# A nanobody against a DUF2853 domain-containing protein

The surface this nanobody covers on its target, a DUF2853 domain-containing protein, consists of two helical stretches and the loops leading into them. It is rich in acidic side chains, with a lysine and patches of leucine, alanine and proline among them. Every structure here is a computed model, and every verdict on binding is a prediction drawn from such models, with nothing measured.

Target sequence: MSRLDDLMEQYISDLTEMGEPVDKKFLFAVVKACGPAIYRKDSSLVASSDPEELGRVKNNFLIGKLGLKDTEKVDAGLAEVAQKYSKPNKHRVVFYYLLARKFKKRAALMR

Starting nanobody: DVQLVESGGGLVQPGGSLRLSCAASESSFEFRVMAWYRQGPGEQRELVAVILPNGNTPYADSVKGRFTISRDNAKNMVYLLMSNLRPEDTAVYYCNRFMLDPWGQGTQVTVSS

Predicted starting complex, target first:
């Protein structure tokens, strides 16, 4: 079993525990968007208790990658996903997947 | 068109306390992420504390347990209560929406004996 296969199982497990749909094609698109950072301990997780991490998620992913505007809807959605995905070790892929689904930006990450 | 006005800075002895204020002209303020930053002499601006619309308040490790961010949505105000201040906390403090333009003028905090 590859390292990616192990990670995909963990991502799917987290989504299933939250009662979220598992769209495997889209999940893999998020994996590709995160790149090799998913294999590093310090960059594969999101610490929502770390304000610098929240800033990077908003500015680099939501605004930069997904093309969202800096609006109250973006801020509210970030807070909602951070609350919903309440595990102490939040996979970046899962966090980004939930955000992209919330803002209906599946197409922005698909080719 | 957002304006941010920081106030409440000053000179304080080590171990002292200050409460900073930020007036924001944001029309949907209660739904915004707001943050405090600081910039020491010759340093880059660093994120100190964040307050999310749901009330969660992440802090930088260097200030955890000493600083408290809060907000008053009725007045469009953000606050930073700083306790047990250290010389290393000396900086210009800014409030903002996660490092986006525009920035206010900031308020100087100086911790010195």
């Amino acid at each position: 079993m590859s390292r990616l296969d192990d990670l995909m199982e963990q991502y799917i497990s987290d989504l299933t525990e939250m009662g979220e749909p598992v769209d495997k094609k889209f999940l893999f698109a998020v994996v590709k968007a995160c790149g090799p950072a998913i294999y590093r301990k310090d960059s594969s997780l999101v610490a929502s208790s770390d304000p610098e991490e929240l800033g990077r998620v908003k500015n680099n992913f939501l605004i930069g990658k997904l093309g969202l505007k800096d609006t109250e809807k973006v801020d509210a959605g970030l807070a909602e996903v951070a609350q919903k995905y309440s595990k102490p070790n939040k996979h970046r892929v899962v966090f980004y997947y939930l955000l992209a689904r919330k803002f209906k930006k599946r197409a922005a990450l698909m080719r | 068109d957002v304006q941010l006005v920081e106030s409440g800075g000053g000179l304080v002895q080590p171990g002292g306390s200050l409460r900073l204020s930020c007036a924001a002209s944001e029309s949907s303020f209660e739904f915004r992420v707001m943050a405090w930053y600081r910039q020491g002499p010759g340093e880059q601006r660093e994120l100190v504390a964040v307050i999310l619309p749901n009330g969660n308040t992440p802090y930088a490790d260097s200030v955890k347990g000493r600083f408290t961010i809060s907000r008053d949505n009725a007045k469009n105000m953000v606050y930073l209560l700083m306790s047990n201040l250290r010389p290393e906390d000396t900086a210009v403090y800014y409030c903002n929406r996660f490092m986006l333009d525009p920035w206010g003028q900031g308020t100087q905090v100086t911790v010195s004996s």

Residues are numbered sequentially along each chain, without an antibody numbering scheme. Each mutant is made from and compared with the working design, meaning the best design so far.

## The CDR2 edge and the acidic patch

Binder Pro58, in CDR2, rests against target Ser49, Pro51 and Leu54. Should we expect P58T to boost binding?

No, a decline is predicted, and proline stays. The mutant has no reliable modelled placement, so its contacts are unknown. A rigid, nonpolar ring plausibly suits the target's proline and leucine better than threonine's hydroxyl does.

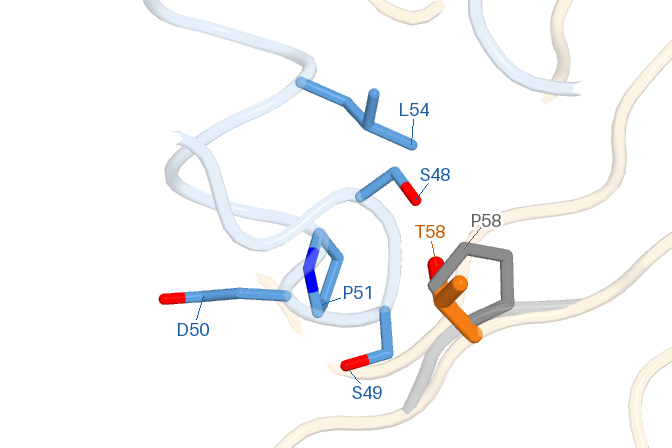
P58T is laid onto the earlier pose near target Ser49, Pro51 and Leu54, with the old side chain gray, the new one orange and target residues blue. Only one of the repeated predictions is pictured each time, with dashes for its possible hydrogen bonds; only those that persist from model to model count as bonds in the text.

Binder Arg32, in CDR1, forms salt bridges with target Asp70 and Asp75 and lies along Thr71 and Glu72, though it also sits near the like charge of Lys58. Were the binder to carry R32E, how would it fare?

Likely worse than the working design, so the substitution is dropped. No dependable pose emerges. Glutamate might complement target Lys58, but facing the aspartates with a negative charge probably costs more than that could repay.

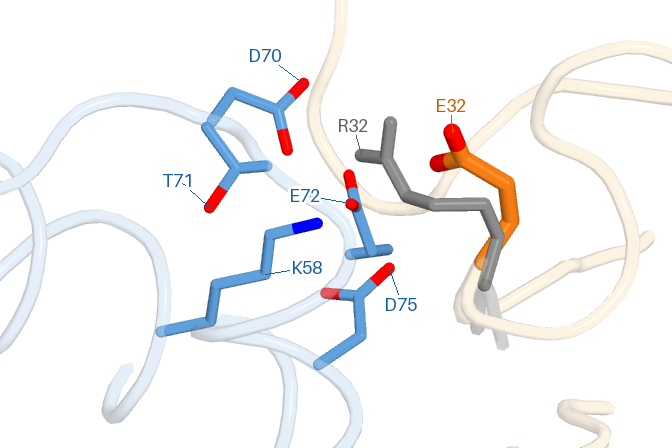
R32E is overlaid on the earlier pose beside target Lys58, Asp70, Glu72 and Asp75.

Binder Phe98, in CDR3, covers target Leu54, Gly55 and Lys58 and has a backbone hydrogen bond with Asn59. If F98E is introduced, what happens to binding?

Predicted binding decreases, and the working design is unchanged. The model cannot place this mutant with confidence. Despite the nearby lysine, the patch seems to call for nonpolar cover, and burying a carboxylate means stripping away its water at a cost.

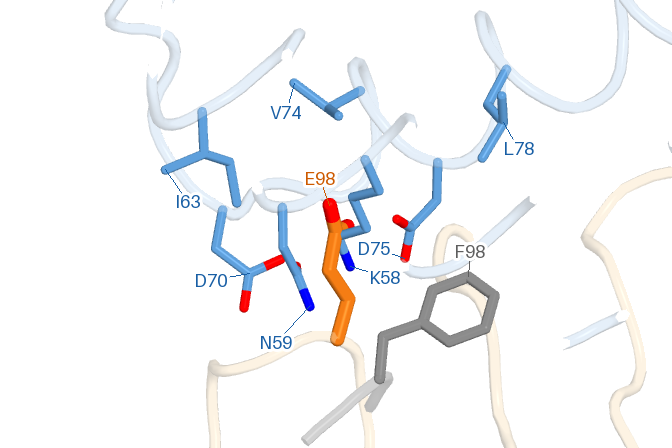
F98E is set on the earlier pose among target Lys58, Asn59, Asp70 and Asp75.

Does R32Y, which replaces the binder arginine bridging target Asp70 and Asp75, compromise recognition?

Yes, recognition is predicted to suffer, and arginine is retained. The new contacts are uncertain. Tyrosine offers bulk and a hydrogen-bonding group, but these apparently cannot stand in for a positive charge between carboxylates.

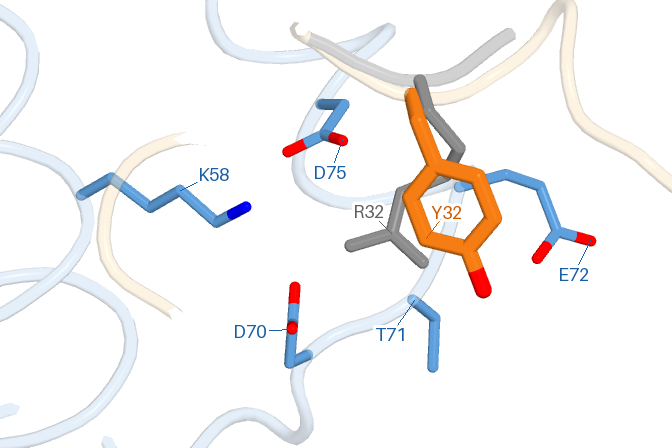
R32Y is superimposed on the earlier pose near target Asp70, Thr71, Glu72 and Asp75.

Binder Phe31, in CDR1, leans on target Glu72. Should we expect F31K to strengthen binding?

No, expect a decline, which leaves Phe31 in place. Lysine beside glutamate looks attractive on paper, yet there is no trustworthy pose to show them pairing. Exposed salt bridges often yield little, although that alone does not explain a loss.

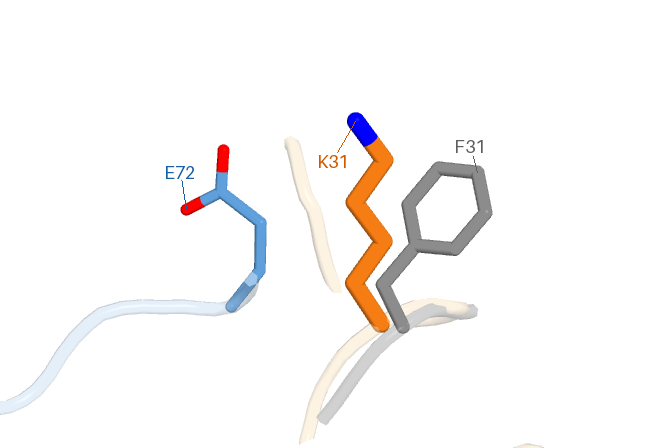
F31K is laid onto the earlier pose next to target Glu72.

Binder Asn54, in CDR2, touches target Ala79 and hydrogen-bonds to its backbone. How would a binder carrying N54Q compare with the working design?

It is predicted to do worse, so asparagine stays. The mutant's position on the target is unresolved. Glutamine carries the same amide one carbon farther out, which suggests that extra reach or flexibility fits poorly against this helix.

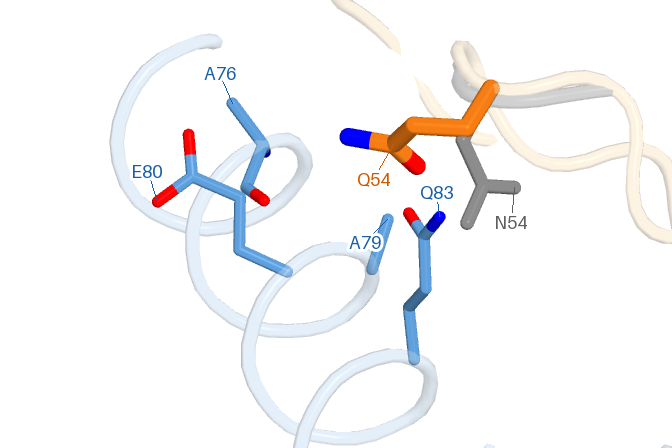
N54Q is overlaid on the earlier pose by target Ala76, Ala79, Glu80 and Gln83.

Suppose R32S shortens the binder side chain that reaches target Asp70 and Asp75. What happens to binding?

Computed binding falls, and the starting sequence remains the working design. Again no convincing pose is found. With acidic, aromatic and small polar replacements all losing, arginine's combination of length and positive charge is the likely requirement.

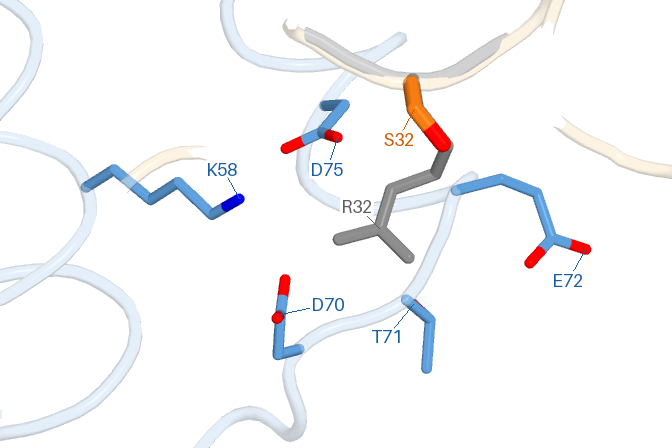
R32S is set on the earlier pose alongside target Lys58, Asp70 and Asp75.

## CDR1 on either side of the arginine

Binder Val33 sits against target Asp75 and makes a backbone hydrogen bond with it. Does V33I compromise recognition?

No, predicted recognition improves, and V33I joins the working design. Ile33 keeps the same contacts with target Asp75. Elsewhere, binder Arg32 gains a hydrogen bond to the backbone of target Asp70, while binder Asn54 loses its bond to target Ala79. Isoleucine preserves valine's branching and adds a carbon, so it may fill the space beside the helix more snugly.

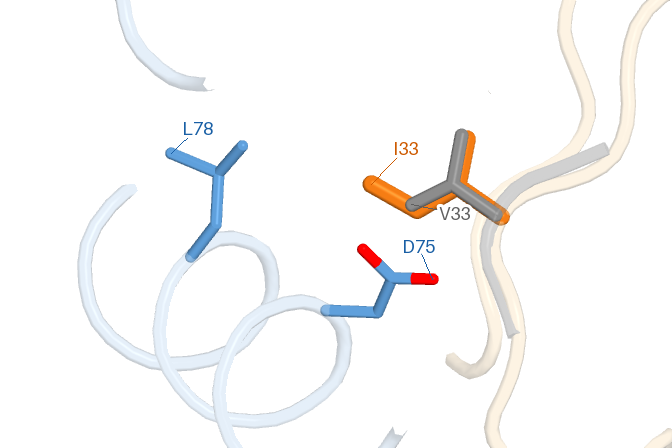
V33I is shown with target Asp75 and Leu78.

Binder Phe29 makes no lasting contact with the target. Should we expect F29I to boost binding?

Yes, a boost is predicted, and F29I is carried forward. Ile29 has no steady partner on the target either, and binder Arg32 loses its new hydrogen bond to the target Asp70 backbone. The contacts do not explain the gain, though an effect on the shape of CDR1 is possible.

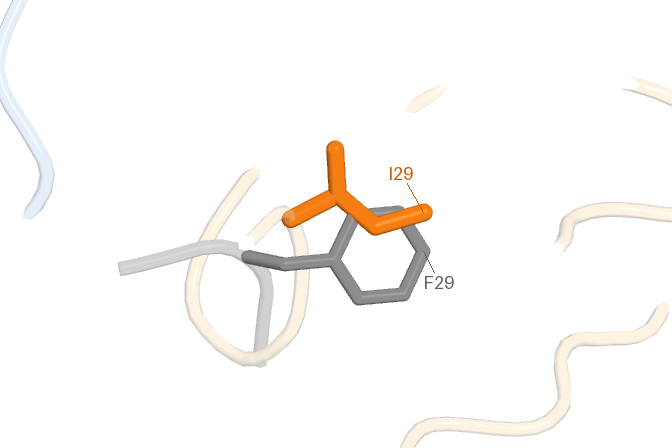
F29I is shown with no target residue near enough to draw.

## CDR3 and the surface around target Lys58

Binder Phe98 still lies over target Leu54, Gly55 and Lys58. Were the binder to carry F98L, how would it fare?

Likely better, and this mutant becomes the working design. Leu98 covers the same residues, while binder Leu52 loses touch with target Leu54 and binder Leu100 with target Asp70. Since no contact is added, the inference is one of fit: a smaller nonpolar side chain may settle more easily into the shallow spot that glycine leaves on the helix.

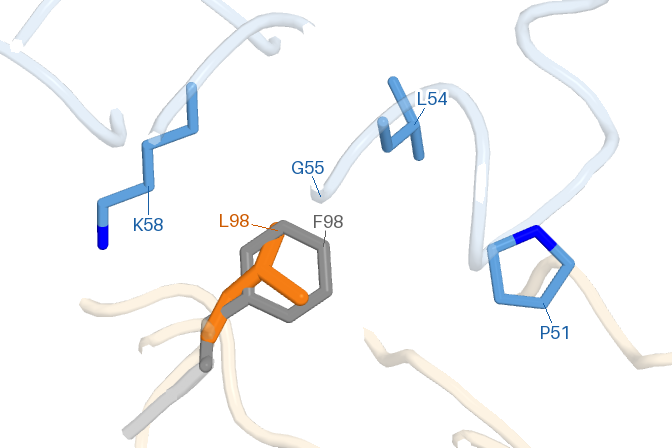
F98L appears against target Pro51, Leu54, Gly55 and Lys58.

Binder Leu98 now occupies that patch of target Leu54, Gly55 and Lys58. What happens to binding if L98P is introduced?

Predicted binding drops sharply, so leucine is kept. The mutant cannot be positioned reliably. Proline is nonpolar too, but it has little reach, restricts the backbone and lacks an amide hydrogen, so it may both uncover the patch and distort CDR3.

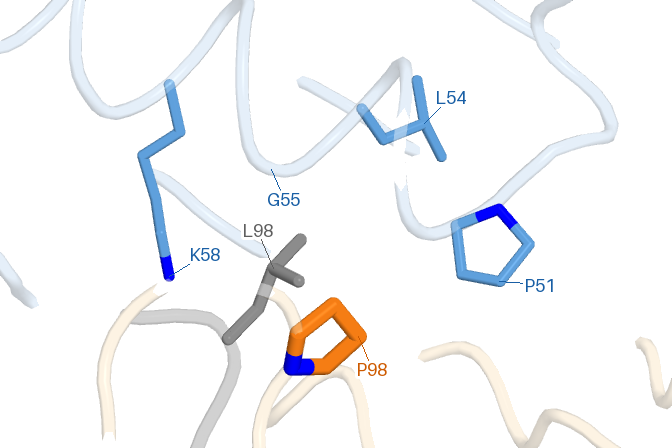
L98P is drawn with target Pro51, Leu54, Gly55 and Lys58.

Binder Leu100 at this point only grazes target Asn59. Does L100S compromise recognition?

No, recognition is expected to improve, and the working design takes on L100S. Ser100 hydrogen-bonds to target Asp70. Binder Met99 also comes to rest on target Gly55 and Asn59, while binder Pro58 parts from target Leu54. Exchanging an underused hydrophobic group for a small hydrogen-bond donor probably suits the acidic loop and may let CDR3 sit closer.

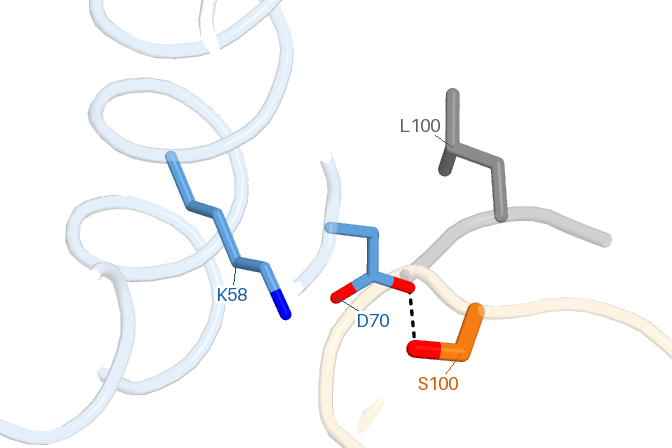
L100S is shown near target Lys58 and Asp70, with the old binder laid onto the new pose.

## Where CDR1 and CDR3 meet the helices

Binder Phe31 continues to rest on target Glu72. Should we expect the larger ring of F31W to boost binding?

No, expect essentially no change, and Phe31 stays. Trp31 meets the same glutamate and finds no new partner, so its extra surface seems to go unused.

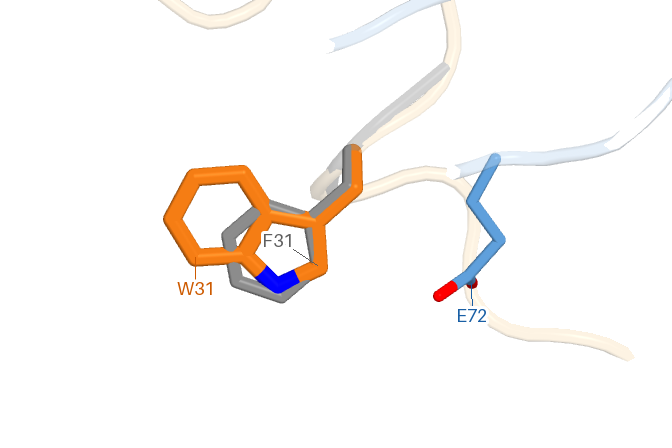
F31W is shown beside target Glu72.

How would the binder fare with F31G, which removes the ring lying on target Glu72 altogether?

Likely on par with the working design, which is left as it is. Gly31 only brushes target Glu72, Asp75 and Ala76, and binder Pro58 regains contact with target Leu54. The ring appears dispensable here. The loss with F31K may therefore reflect something particular to lysine, or to the starting sequence in which it is tested.

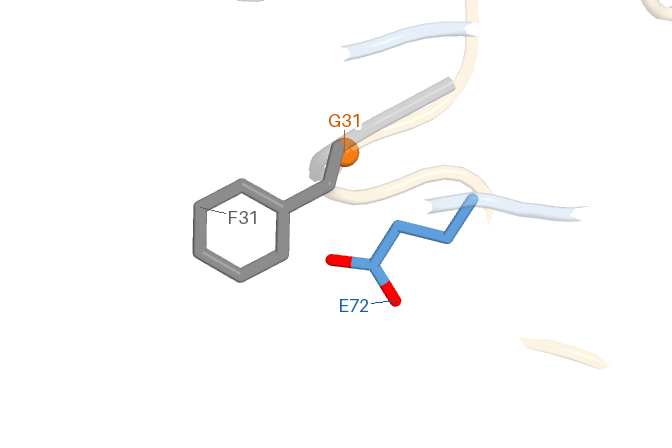
F31G is drawn next to target Glu72.

Binder Ile33 holds its backbone hydrogen bond with target Asp75 and by now nestles against both Asp75 and Leu78. Suppose I33K is introduced: what happens to binding?

Modelled binding decreases steeply, and isoleucine remains. No credible pose shows where the lysine goes. The aspartate might seem to invite a positive charge, but the hydrogen bond here involves backbone. The side chain probably occupies a sheltered space by target Leu78, where valine or isoleucine fits and a charge is costly.

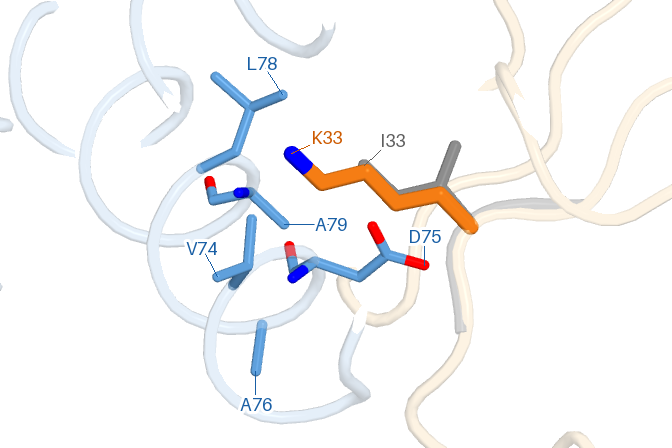
I33K is laid onto the earlier pose among target Val74, Asp75, Leu78 and Ala79.

Binder Leu98 covers target Leu54, Gly55 and Lys58, and now also has a backbone hydrogen bond with Lys58. Does restoring the ring with L98F compromise recognition?

Yes, predicted recognition weakens, and Leu98 is retained. Phe98 makes the same contacts and binder Met99 gains one with target Lys58, but the binder's framework residue Leu47 loses its backbone hydrogen bond with target Glu52. The bulkier ring may shift the binder enough to disturb that edge. Leucine thus outranks phenylalanine in both sequence backgrounds.

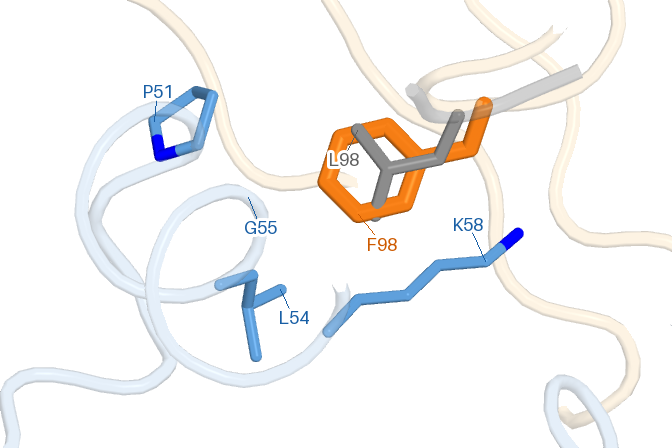
L98F is shown against target Pro51, Leu54, Gly55 and Lys58.

## The interface as a whole

The best design overall carries F29I/V33I/F98L/L100S. It is predicted to bind far better than the starting nanobody, and its interface is modelled with confidence.

Final sequence: DVQLVESGGGLVQPGGSLRLSCAASESSIEFRIMAWYRQGPGEQRELVAVILPNGNTPYADSVKGRFTISRDNAKNMVYLLMSNLRPEDTAVYYCNRLMSDPWGQGTQVTVSS

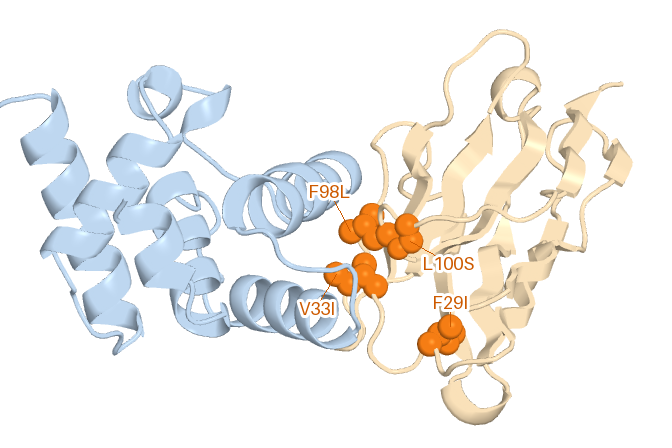
The final complex shows the target in pale blue and the binder in pale orange, with the side chains of F29I/V33I/F98L/L100S as orange spheres.

The predictions favor a binder that meets the target's acidic patch with Arg32, bridging Asp70 and Asp75, and with a small hydrogen-bond donor, Ser100, facing Asp70. On the helices they favor medium-sized aliphatic side chains: binder Ile33 against target Asp75 and Leu78, and binder Leu98 over target Leu54, Gly55 and Lys58, with binder Met99 alongside.

Around the rim, they favor keeping binder Pro58 on target Ser49 and Pro51, and binder Asn54, which ends up hydrogen-bonded to target Gln83. Binder Leu47, Val50, Leu52 and Pro53 also make contact, but their preferences are untested. Isoleucine is favored at binder position 29 without steadily touching the target, and position 31 accepts either a ring or glycine.

The models argue against replacing Arg32, putting proline or phenylalanine at 98, and introducing lysine at 31 or 33 or glutamate at 98. On this surface, a nearby opposite charge is not reason enough to trade a nonpolar side chain for a charged one.